Q: The target is a DUF1398 domain-containing protein from Bacillaceae.

Target sequence: MFMSNQPTVKALHEIIERRSTGKTSFAEFLEELAAIGIIQYDIDVATGQATYKGGGSELKTEPQVNFVISNQFNRNKALETIANITLPFLDFLKEIANAGIITYTVNITEKKAIYMGVNGDQIVEPLKI

Starting minibinder: SERERARRLVERLYRRLGGEVSKSELEAVLKRASSYEQVALLLYQRFYRRVKNKKEFEELFLQ

Computed backbone of the complex, before any changes:
Amino acid sequence: MFMSNQPTVKALHEIIERRSTGKTSFAEFLEELAAIGIIQYDIDVATGQATYKGGGSELKTEPQVNFVISNQFNRNKALETIANITLPFLDFLKEIANAGIITYTVNITEKKAIYMGVNGDQIVEPLKI
Amino acid sequence: SERERARRLVERLYRRLGGEVSKSELEAVLKRASSYEQVALLLYQRFYRRVKNKKEFEELFLQ
Repeated sequence: MFMSNQPTVKALHEIIERRSTGKTSFAEFLEELAAIGIIQYDIDVATGQATYKGGGSELKTEPQVNFVISNQFNRNKALETIANITLPFLDFLKEIANAGIITYTVNITEKKAIYMGVNGDQIVEPLKI
Repeated sequence: SERERARRLVERLYRRLGGEVSKSELEAVLKRASSYEQVALLLYQRFYRRVKNKKEFEELFLQ
């Protein structure tokens, strides 16, 4: 585990804040996460809760929203939304929730994103960085 | 224990910053989390923007 002490928690908070306020690109966000030992993070699409993982430990953020996930997986809609690099995070979540995505993982070390659909199908995309 | 360490952190925050955060808000964090680091992240997320002296807030975590 990265030893989650005050400096690491502070760093994670600052990284998240800079990203959420538009001060870093997605690529910079991932670089900053990697620098503090985060190897991947998972997003609960209905709530926006993120789970940051590194060294066998994890830290979860607060839920932000309560979106309804469509019970129909729509691959084309999901792919169109994933390709739209201009959507703010919560708008992105709402759109992929409407496409039937329940969670996704950003694997920083393998440079890919894995989206899980309600039907058990998945979409695997290389990270656009 | 991790929970005792987290409670001591909350008590320090209340003692130093009680005019800016309430005891009930701080106790709500302790109900949400099982580890010191998780409590610390939630305290940052909920209170960092509200507190006047950011450096003093940060220093309370160093105990």

A: All structures and binding outcomes here are predictions, with no measured affinities behind them.

Q: The first step mutates the binder's Gln45 to Met, Arg49 to Tyr and Phe61 to His. What happens?

A: Gln45 lies against target Thr61 and Glu62, hydrogen-bonding to the latter's backbone. Arg49 forms a salt bridge with target Glu17, and Phe61 has no steady target contact. The variant is far inferior by the score and cannot be placed reliably on the target. Losing both polar links may contribute.

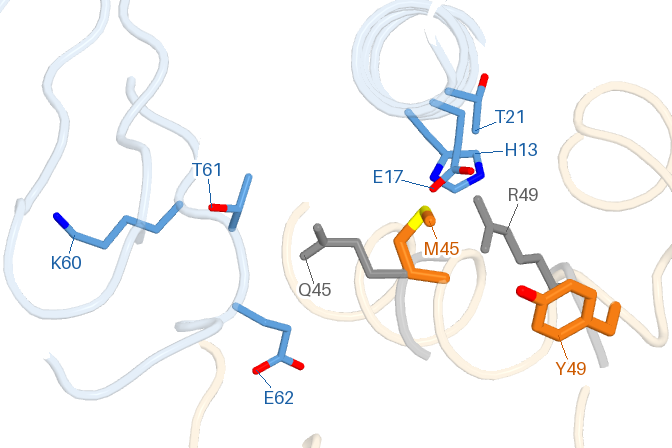
Gln45 to Met and Arg49 to Tyr, with old side chains gray, new ones orange and target residues, including Glu17, Thr61 and Glu62, blue. Each close-up shows one of several predicted models, with close polar atoms joined by dashes; the discussion ignores those that don't recur across predictions.

Q: What about Val29 to Ile, Lys52 to Pro and Phe61 to Leu?

A: None of these binder residues consistently touches the target. Predicted binding is much weaker, with no dependable arrangement of the complex. Contacts do not explain this, though a loop proline or altered internal packing could disturb the binder's fold.

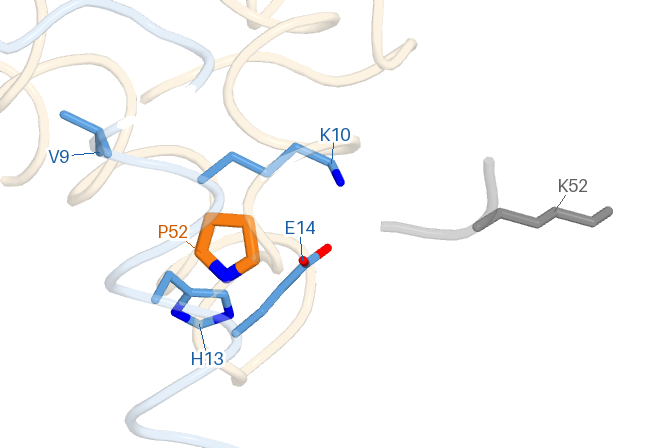
Lys52 to Pro, shown with target Val9, Lys10, His13 and Glu14.

Q: How do Glu27 to Tyr, Gln38 to Asn and Leu41 to Phe fare?

A: Glu27 has no steady target partner. On the binder's third helix, Gln38 hydrogen-bonds to the backbone of target Lys60, and Leu41 touches target Val9. The calculation disfavors this step. Asn38 keeps the bond, and Phe41 reaches across a target helix and strand, but binder Gln45 loses its hold on target Glu62. The shorter Asn38 may shift the binder unhelpfully.

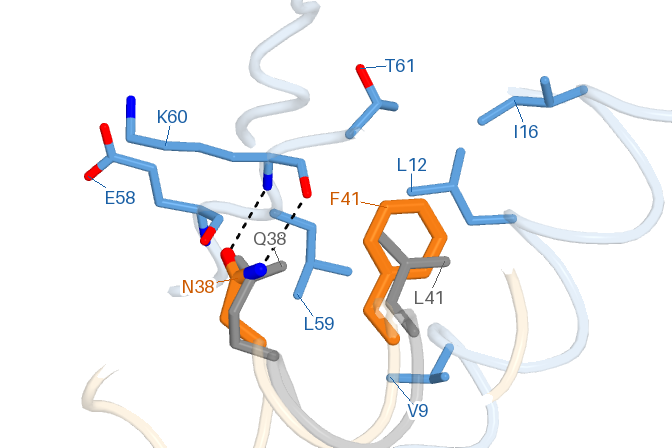
Leu41 to Phe and Gln38 to Asn, with target Val9, Leu59 and Lys60.

Q: And Leu42 to Asp with Phe61 to Gln?

A: Leu42 rests against target Glu62, while Phe61 makes no lasting contact. The pair is strongly disfavored by the calculation, and the binder's placement becomes uncertain. Asp42 might repel that glutamate, and a polar residue at 61 might loosen the fold.

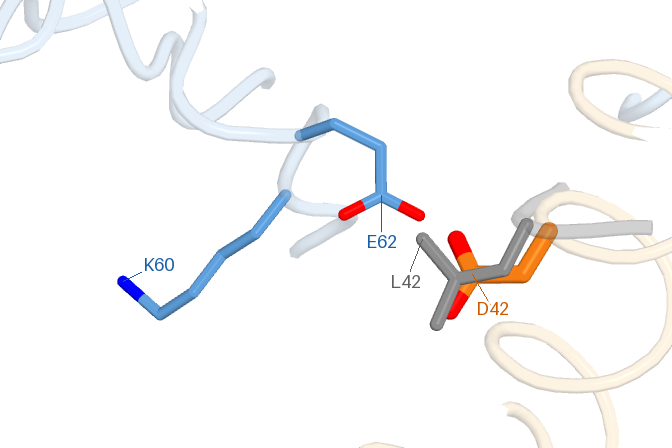
Leu42 to Asp, with target Lys60 and Glu62.

Q: What comes of Ala33 to Gly with Leu41 to Phe?

A: Ala33 sits in a binder loop without a target partner, and Leu41 meets only target Val9. The score is essentially unchanged, so the starting design remains the parent sequence. Phe41 spreads over target Val9, Leu12, His13, Ile16, Leu59, Lys60 and Thr61, but binder Glu37 and Gln45 lose some packing. Those losses, or glycine's flexibility, may offset the ring's reach.

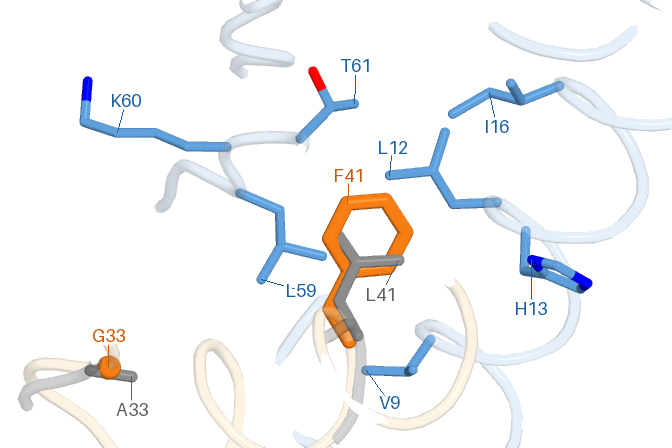
Leu41 to Phe and Ala33 to Gly, with target Val9, Leu12, Ile16 and Leu59.

Q: Suppose the mutations are Leu42 to Lys and Tyr44 to Glu?

A: Leu42 touches target Glu62, and Tyr44 covers Val9, Lys10 and His13 on the target helix. Predicted binding is far weaker, and no clear docking emerges. Replacing a broad aromatic ring with a carboxylate probably suits that partly nonpolar surface poorly.

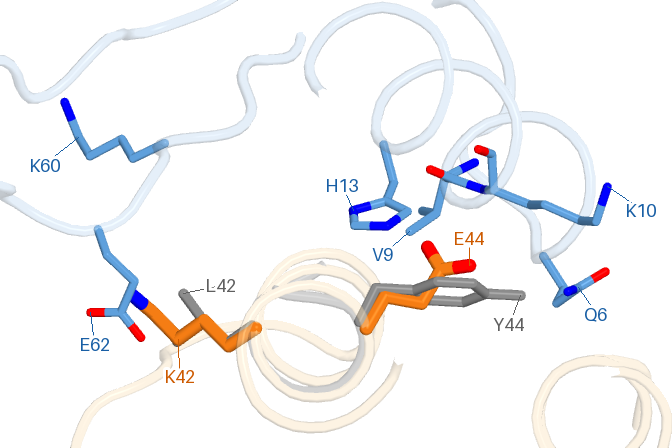
Tyr44 to Glu and Leu42 to Lys, with target Val9, Lys10, His13 and Glu62.

Q: What about Ser24 to Glu, Leu41 to Phe and Gln45 to Glu?

A: Ser24 has no regular target contact, Leu41 touches target Val9, and Gln45 meets target Thr61 and Glu62. The calculation rates this about level with the parent sequence, which stays. Phe41 again reaches widely, while Glu45 trades the old contacts for a hydrogen bond to target His13. Gains and losses may cancel.

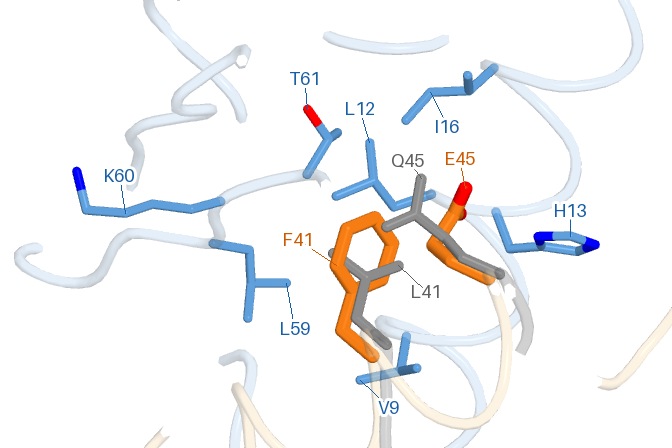
Leu41 to Phe and Gln45 to Glu, with target Val9, His13 and Thr61.

Q: How does the binder take Gln38 to Trp, Ala40 to Thr and Arg46 to Tyr?

A: Gln38 bonds to the backbone of target Lys60, Ala40 touches target Val9, and Arg46 pairs with target Glu62. By the score, the result is greatly inferior, and its position on the target is unresolved. Added bulk and the loss of polar links are both plausible causes.

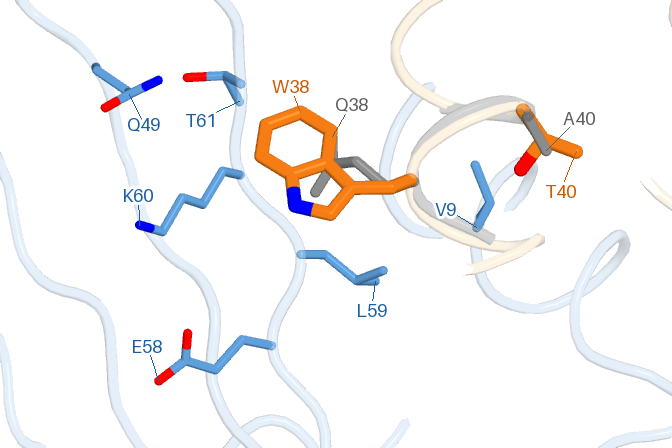
Gln38 to Trp and Ala40 to Thr, with target Val9, Leu59 and Lys60.

Q: And Glu37 to Gln, Leu42 to Lys and Glu58 to Asp?

A: Glu37 touches target Val9, and Leu42 target Glu62. Binder Glu58 lies against target Lys10, near the like charge of target Glu14. Predicted binding is weaker. Gln37 adds contact with target Ser4, while Lys42 and Asp58 form salt bridges with target Glu62 and Lys10, respectively. These gains do not explain the decline, though salt bridges need not repay the cost of taking charges out of water.

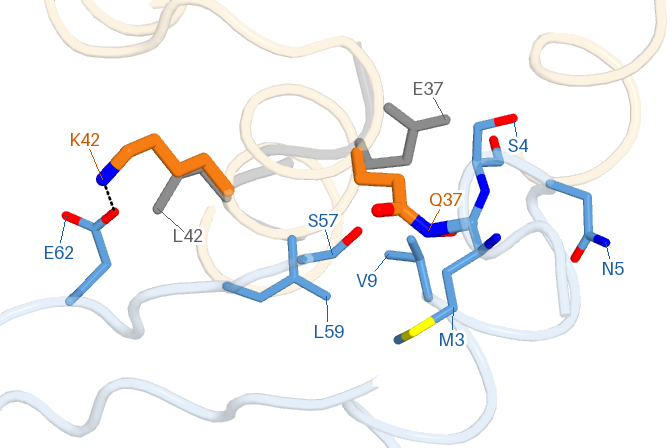
Glu37 to Gln and Leu42 to Lys, with target Ser4, Val9 and Glu62.

Q: What does Leu41 to Phe do alongside Glu58 to Asp?

A: Leu41 reaches only target Val9, and binder Glu58 sits by target Lys10 and Glu14. This step is far superior by the score and becomes the parent sequence. Phe41 spans the target from Val9, Leu12, His13 and Ile16 on the helix to Leu59, Lys60 and Thr61 opposite. Asp58 forms a salt bridge with target Lys10, while binder Gln45 and Tyr48 lose contacts. Neither mutation brings a gain in its earlier combinations, so the hydrophobic packing and the charge pair may work together.

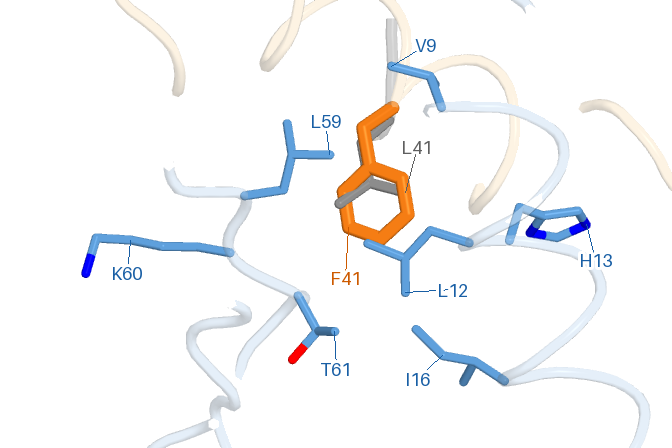
Leu41 to Phe, with target Val9, Leu12, His13, Ile16 and Leu59.

Q: From that parent sequence, what about Gln45 to Leu and Tyr48 to Gln?

A: Both now only graze the target, Gln45 at His13, Thr61 and Glu62, and Tyr48 at Lys10 and His13. The calculation heavily disfavors the change and yields no trustworthy complex. Such faint contacts leave the size of the loss unexplained.

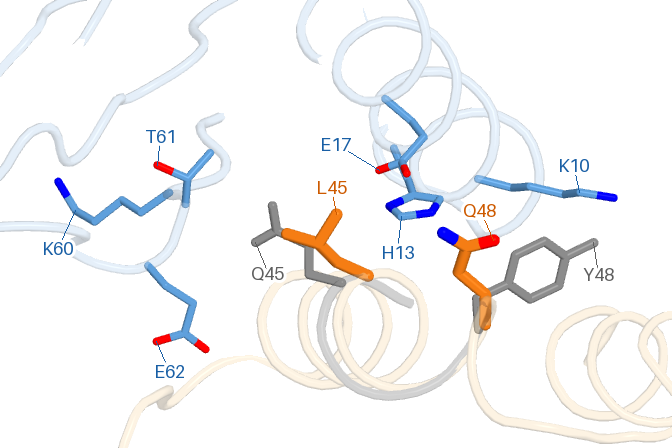
Gln45 to Leu and Tyr48 to Gln, with target Lys10, His13 and Glu62.

Q: How about Leu42 to Tyr, Tyr44 to Trp and Arg49 to Pro?

A: Leu42 touches target Glu62, and Arg49 pairs with target Glu17. Tyr44 covers the target helix and hydrogen-bonds to its Gln6. Predicted binding is much weaker, with no settled placement. Proline removes the charge and may distort the binder's third helix, while the larger rings may crowd the interface.

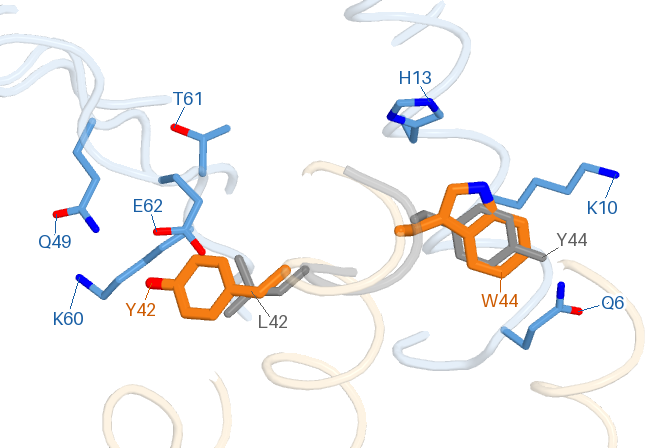
Tyr44 to Trp and Leu42 to Tyr, with target Gln6, Lys10, His13 and Glu62.

Q: What follows from Arg32 to Met, Gln45 to Glu and Glu56 to Ala?

A: Arg32 forms a salt bridge with target Glu62, Gln45 brushes target His13, Thr61 and Glu62, and Glu56 has no steady target partner. The calculation favors this step, and all three mutations enter the parent sequence. Glu45 hydrogen-bonds to target His13, which binder Tyr48 touches again. Binder Met32 and Arg46 lie against target Glu62. Better engagement of the histidine is a plausible reason, though no mutation is isolated.

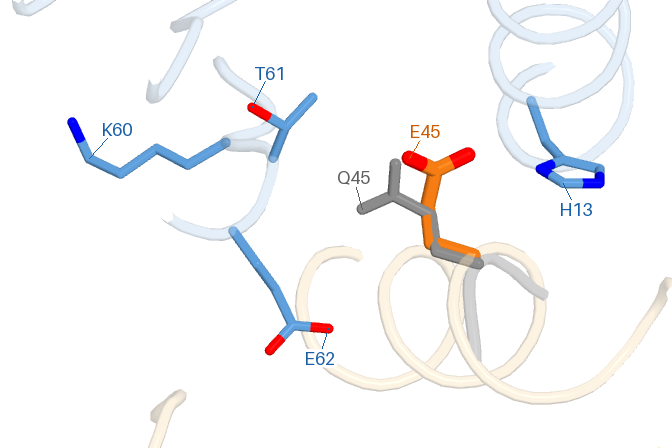
Gln45 to Glu, with target His13, Thr61 and Glu62.

Q: And Met32 to Arg, Ala33 to Gly and Asp58 to Glu?

A: Met32 touches target Glu62, and Ala33 has no stable contact. Asp58 pairs with target Lys10 and makes a backbone hydrogen bond to target Gln6. The variant is far inferior by the score. Binder Arg32 and Glu58 both form salt bridges, but the bond to Gln6 disappears and binder Tyr48 loses target Lys10. The shorter aspartate may fit this spot better, although glycine could also loosen the loop.

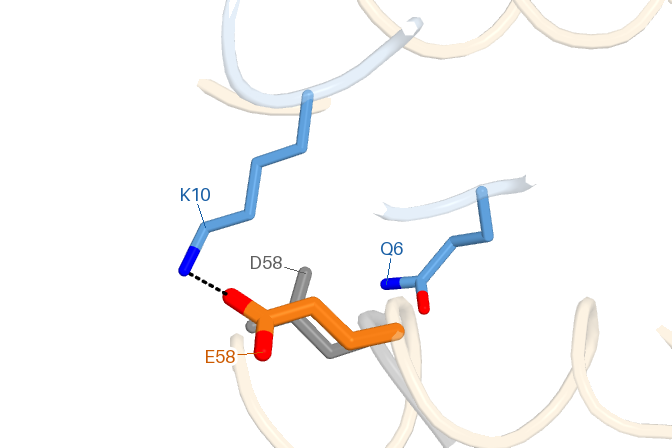
Asp58 to Glu, with target Gln6 and Lys10.

Q: What happens with Val10 to Ala and Phe41 to Leu?

A: Binder Val10 has no steady target contact, whereas Phe41 bridges the target's helix and strand. Predicted binding is far weaker. Leu41 retains only target Val9, and binder Glu45 loses its bond to target His13. Leucine probably underfills the site, and Ala10 may also weaken the binder's own packing.

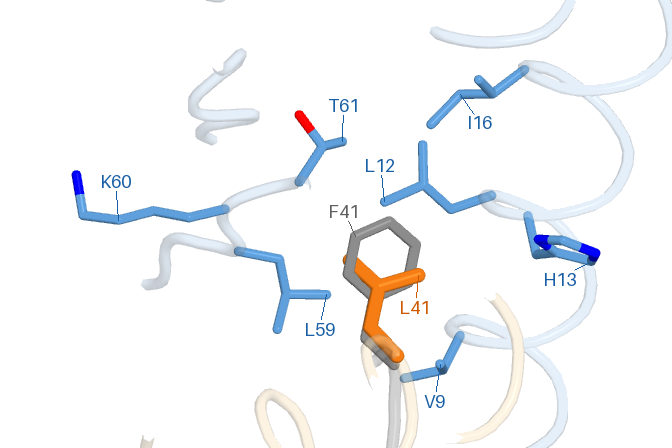
Phe41 to Leu, with target Val9, Leu12, Ile16 and Leu59.

Q: How do Gln38 to Asn and Asp58 to Leu compare with the parent sequence?

A: Gln38 holds the backbone of target Lys60, and Asp58 engages target Gln6 and Lys10. The pair is strongly disfavored by the calculation, leaving the binding geometry undefined. Leucine cannot form the salt bridge, and asparagine has less reach, so both edges of the interface may suffer.

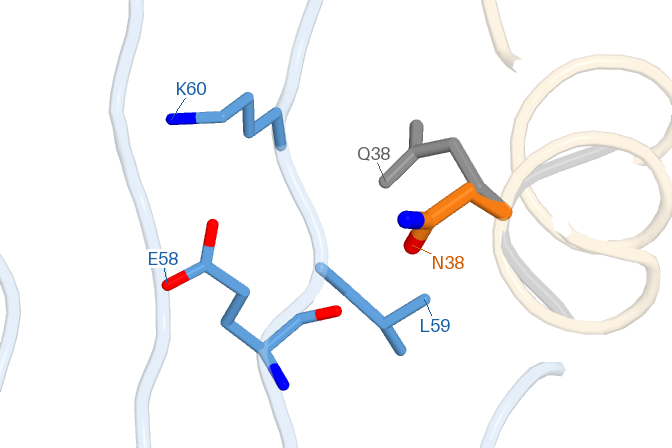
Gln38 to Asn, with target Glu58, Leu59 and Lys60.

Q: What about Glu37 to Asp with Phe41 to Leu?

A: Glu37 touches target Ser4, and Phe41 sits between the target's helix and strand. This variant is inferior by the score. Asp37 meets target Ser4 and Val9, while Leu41 reaches only target Val9 and His13. Binder Glu45 shifts from target His13 to the backbone of target Glu62, near that residue's like charge. The missing ring is again a likely cause.

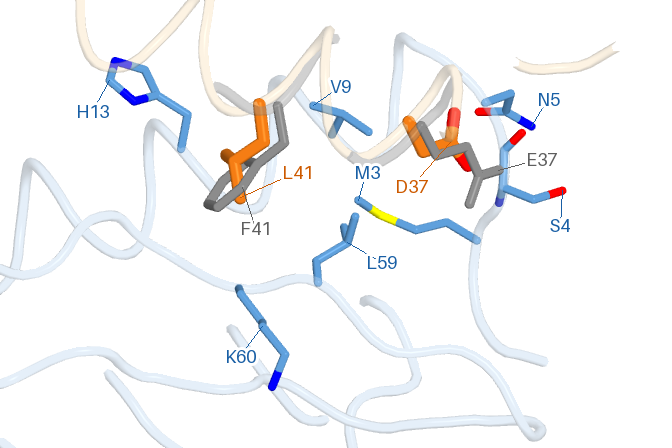
Phe41 to Leu and Glu37 to Asp, with target Ser4, Val9 and His13.

Q: And Met32 to His, Gln38 to Asp and Asp58 to Glu?

A: Met32 contacts target Glu62, Gln38 target Lys60, and Asp58 target Gln6 and Lys10. Predicted binding is much weaker, and the modelled complex is too uncertain to read. Aspartate lacks glutamine's hydrogen-bond donor, which may cost the link to the target strand.

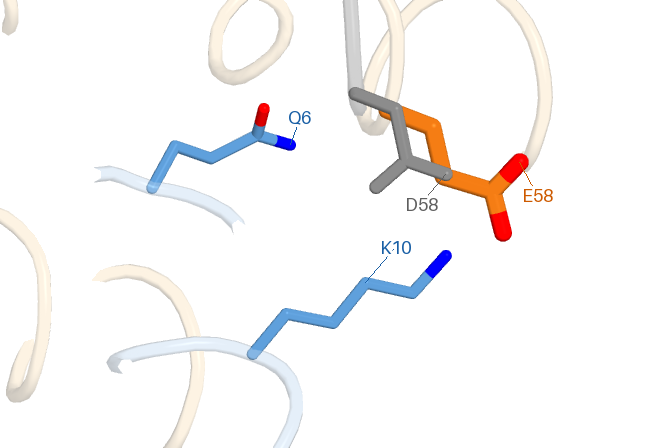
Asp58 to Glu, with target Gln6 and Lys10.

Q: What do Phe41 to Asn, Tyr48 to Phe and Phe61 to Tyr do?

A: Phe41 covers the hydrophobic patch, Tyr48 hydrogen-bonds to target Lys10 and touches target His13, and binder Phe61 now rests on target Gln6. The calculation sharply disfavors this step and finds no convincing placement. A small polar asparagine probably suits the patch poorly, and Phe48 lacks the hydroxyl for bonding to the lysine.

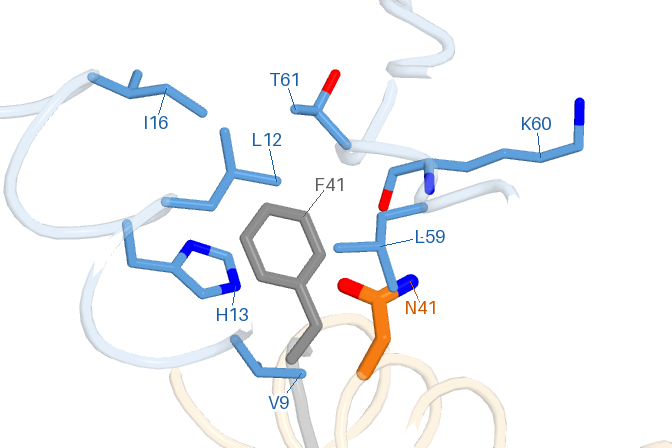
Phe41 to Asn, with target Val9, Leu12, Ile16 and Leu59.

Q: Which design comes out best overall?

A: It is the parent sequence carrying Arg32 to Met, Leu41 to Phe, Gln45 to Glu, Glu56 to Ala and Glu58 to Asp. It is far superior to the start by the score, and its interface is confidently predicted.

Final sequence: SERERARRLVERLYRRLGGEVSKSELEAVLKMASSYEQVAFLLYERFYRRVKNKKAFDELFLQ

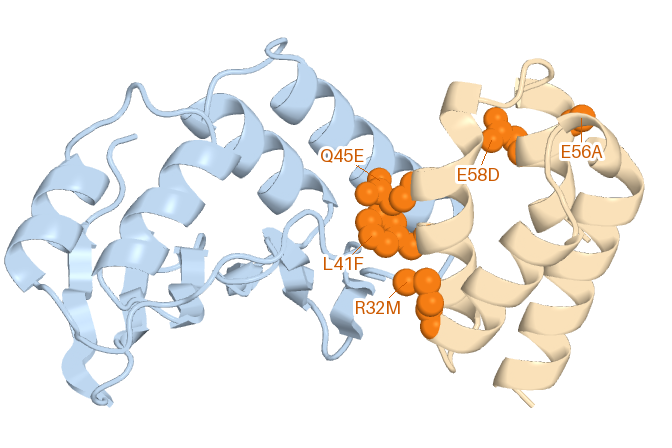
The final complex, with the target pale blue, the binder pale orange and side chains that differ from the start as orange spheres.

Q: What does this target want from a binder?

A: The predictions favor a helix that sets Phe41 between the target's helix and strand, together with a short acidic Asp58 beside target Lys10. Around them, binder Tyr44 and Tyr48 offer rings and hydrogen bonds to the target helix, Glu45 bonds to target His13, and the Gln38 amide holds the backbone of target Lys60. Binder Arg46 and Arg49 supply positive charges for target Glu62 and Glu17, with uncharged Met32 and Leu42 also lying against Glu62.

The predictions disfavor variants that shrink binder Phe41, lengthen Asp58 or remove its charge, introduce proline at 49 or 52, or replace Gln38, Leu42, Tyr44, Tyr48 or Phe61. Every step combines mutations, so these preferences are inferences, with the best support for phenylalanine at 41 paired with aspartate at 58.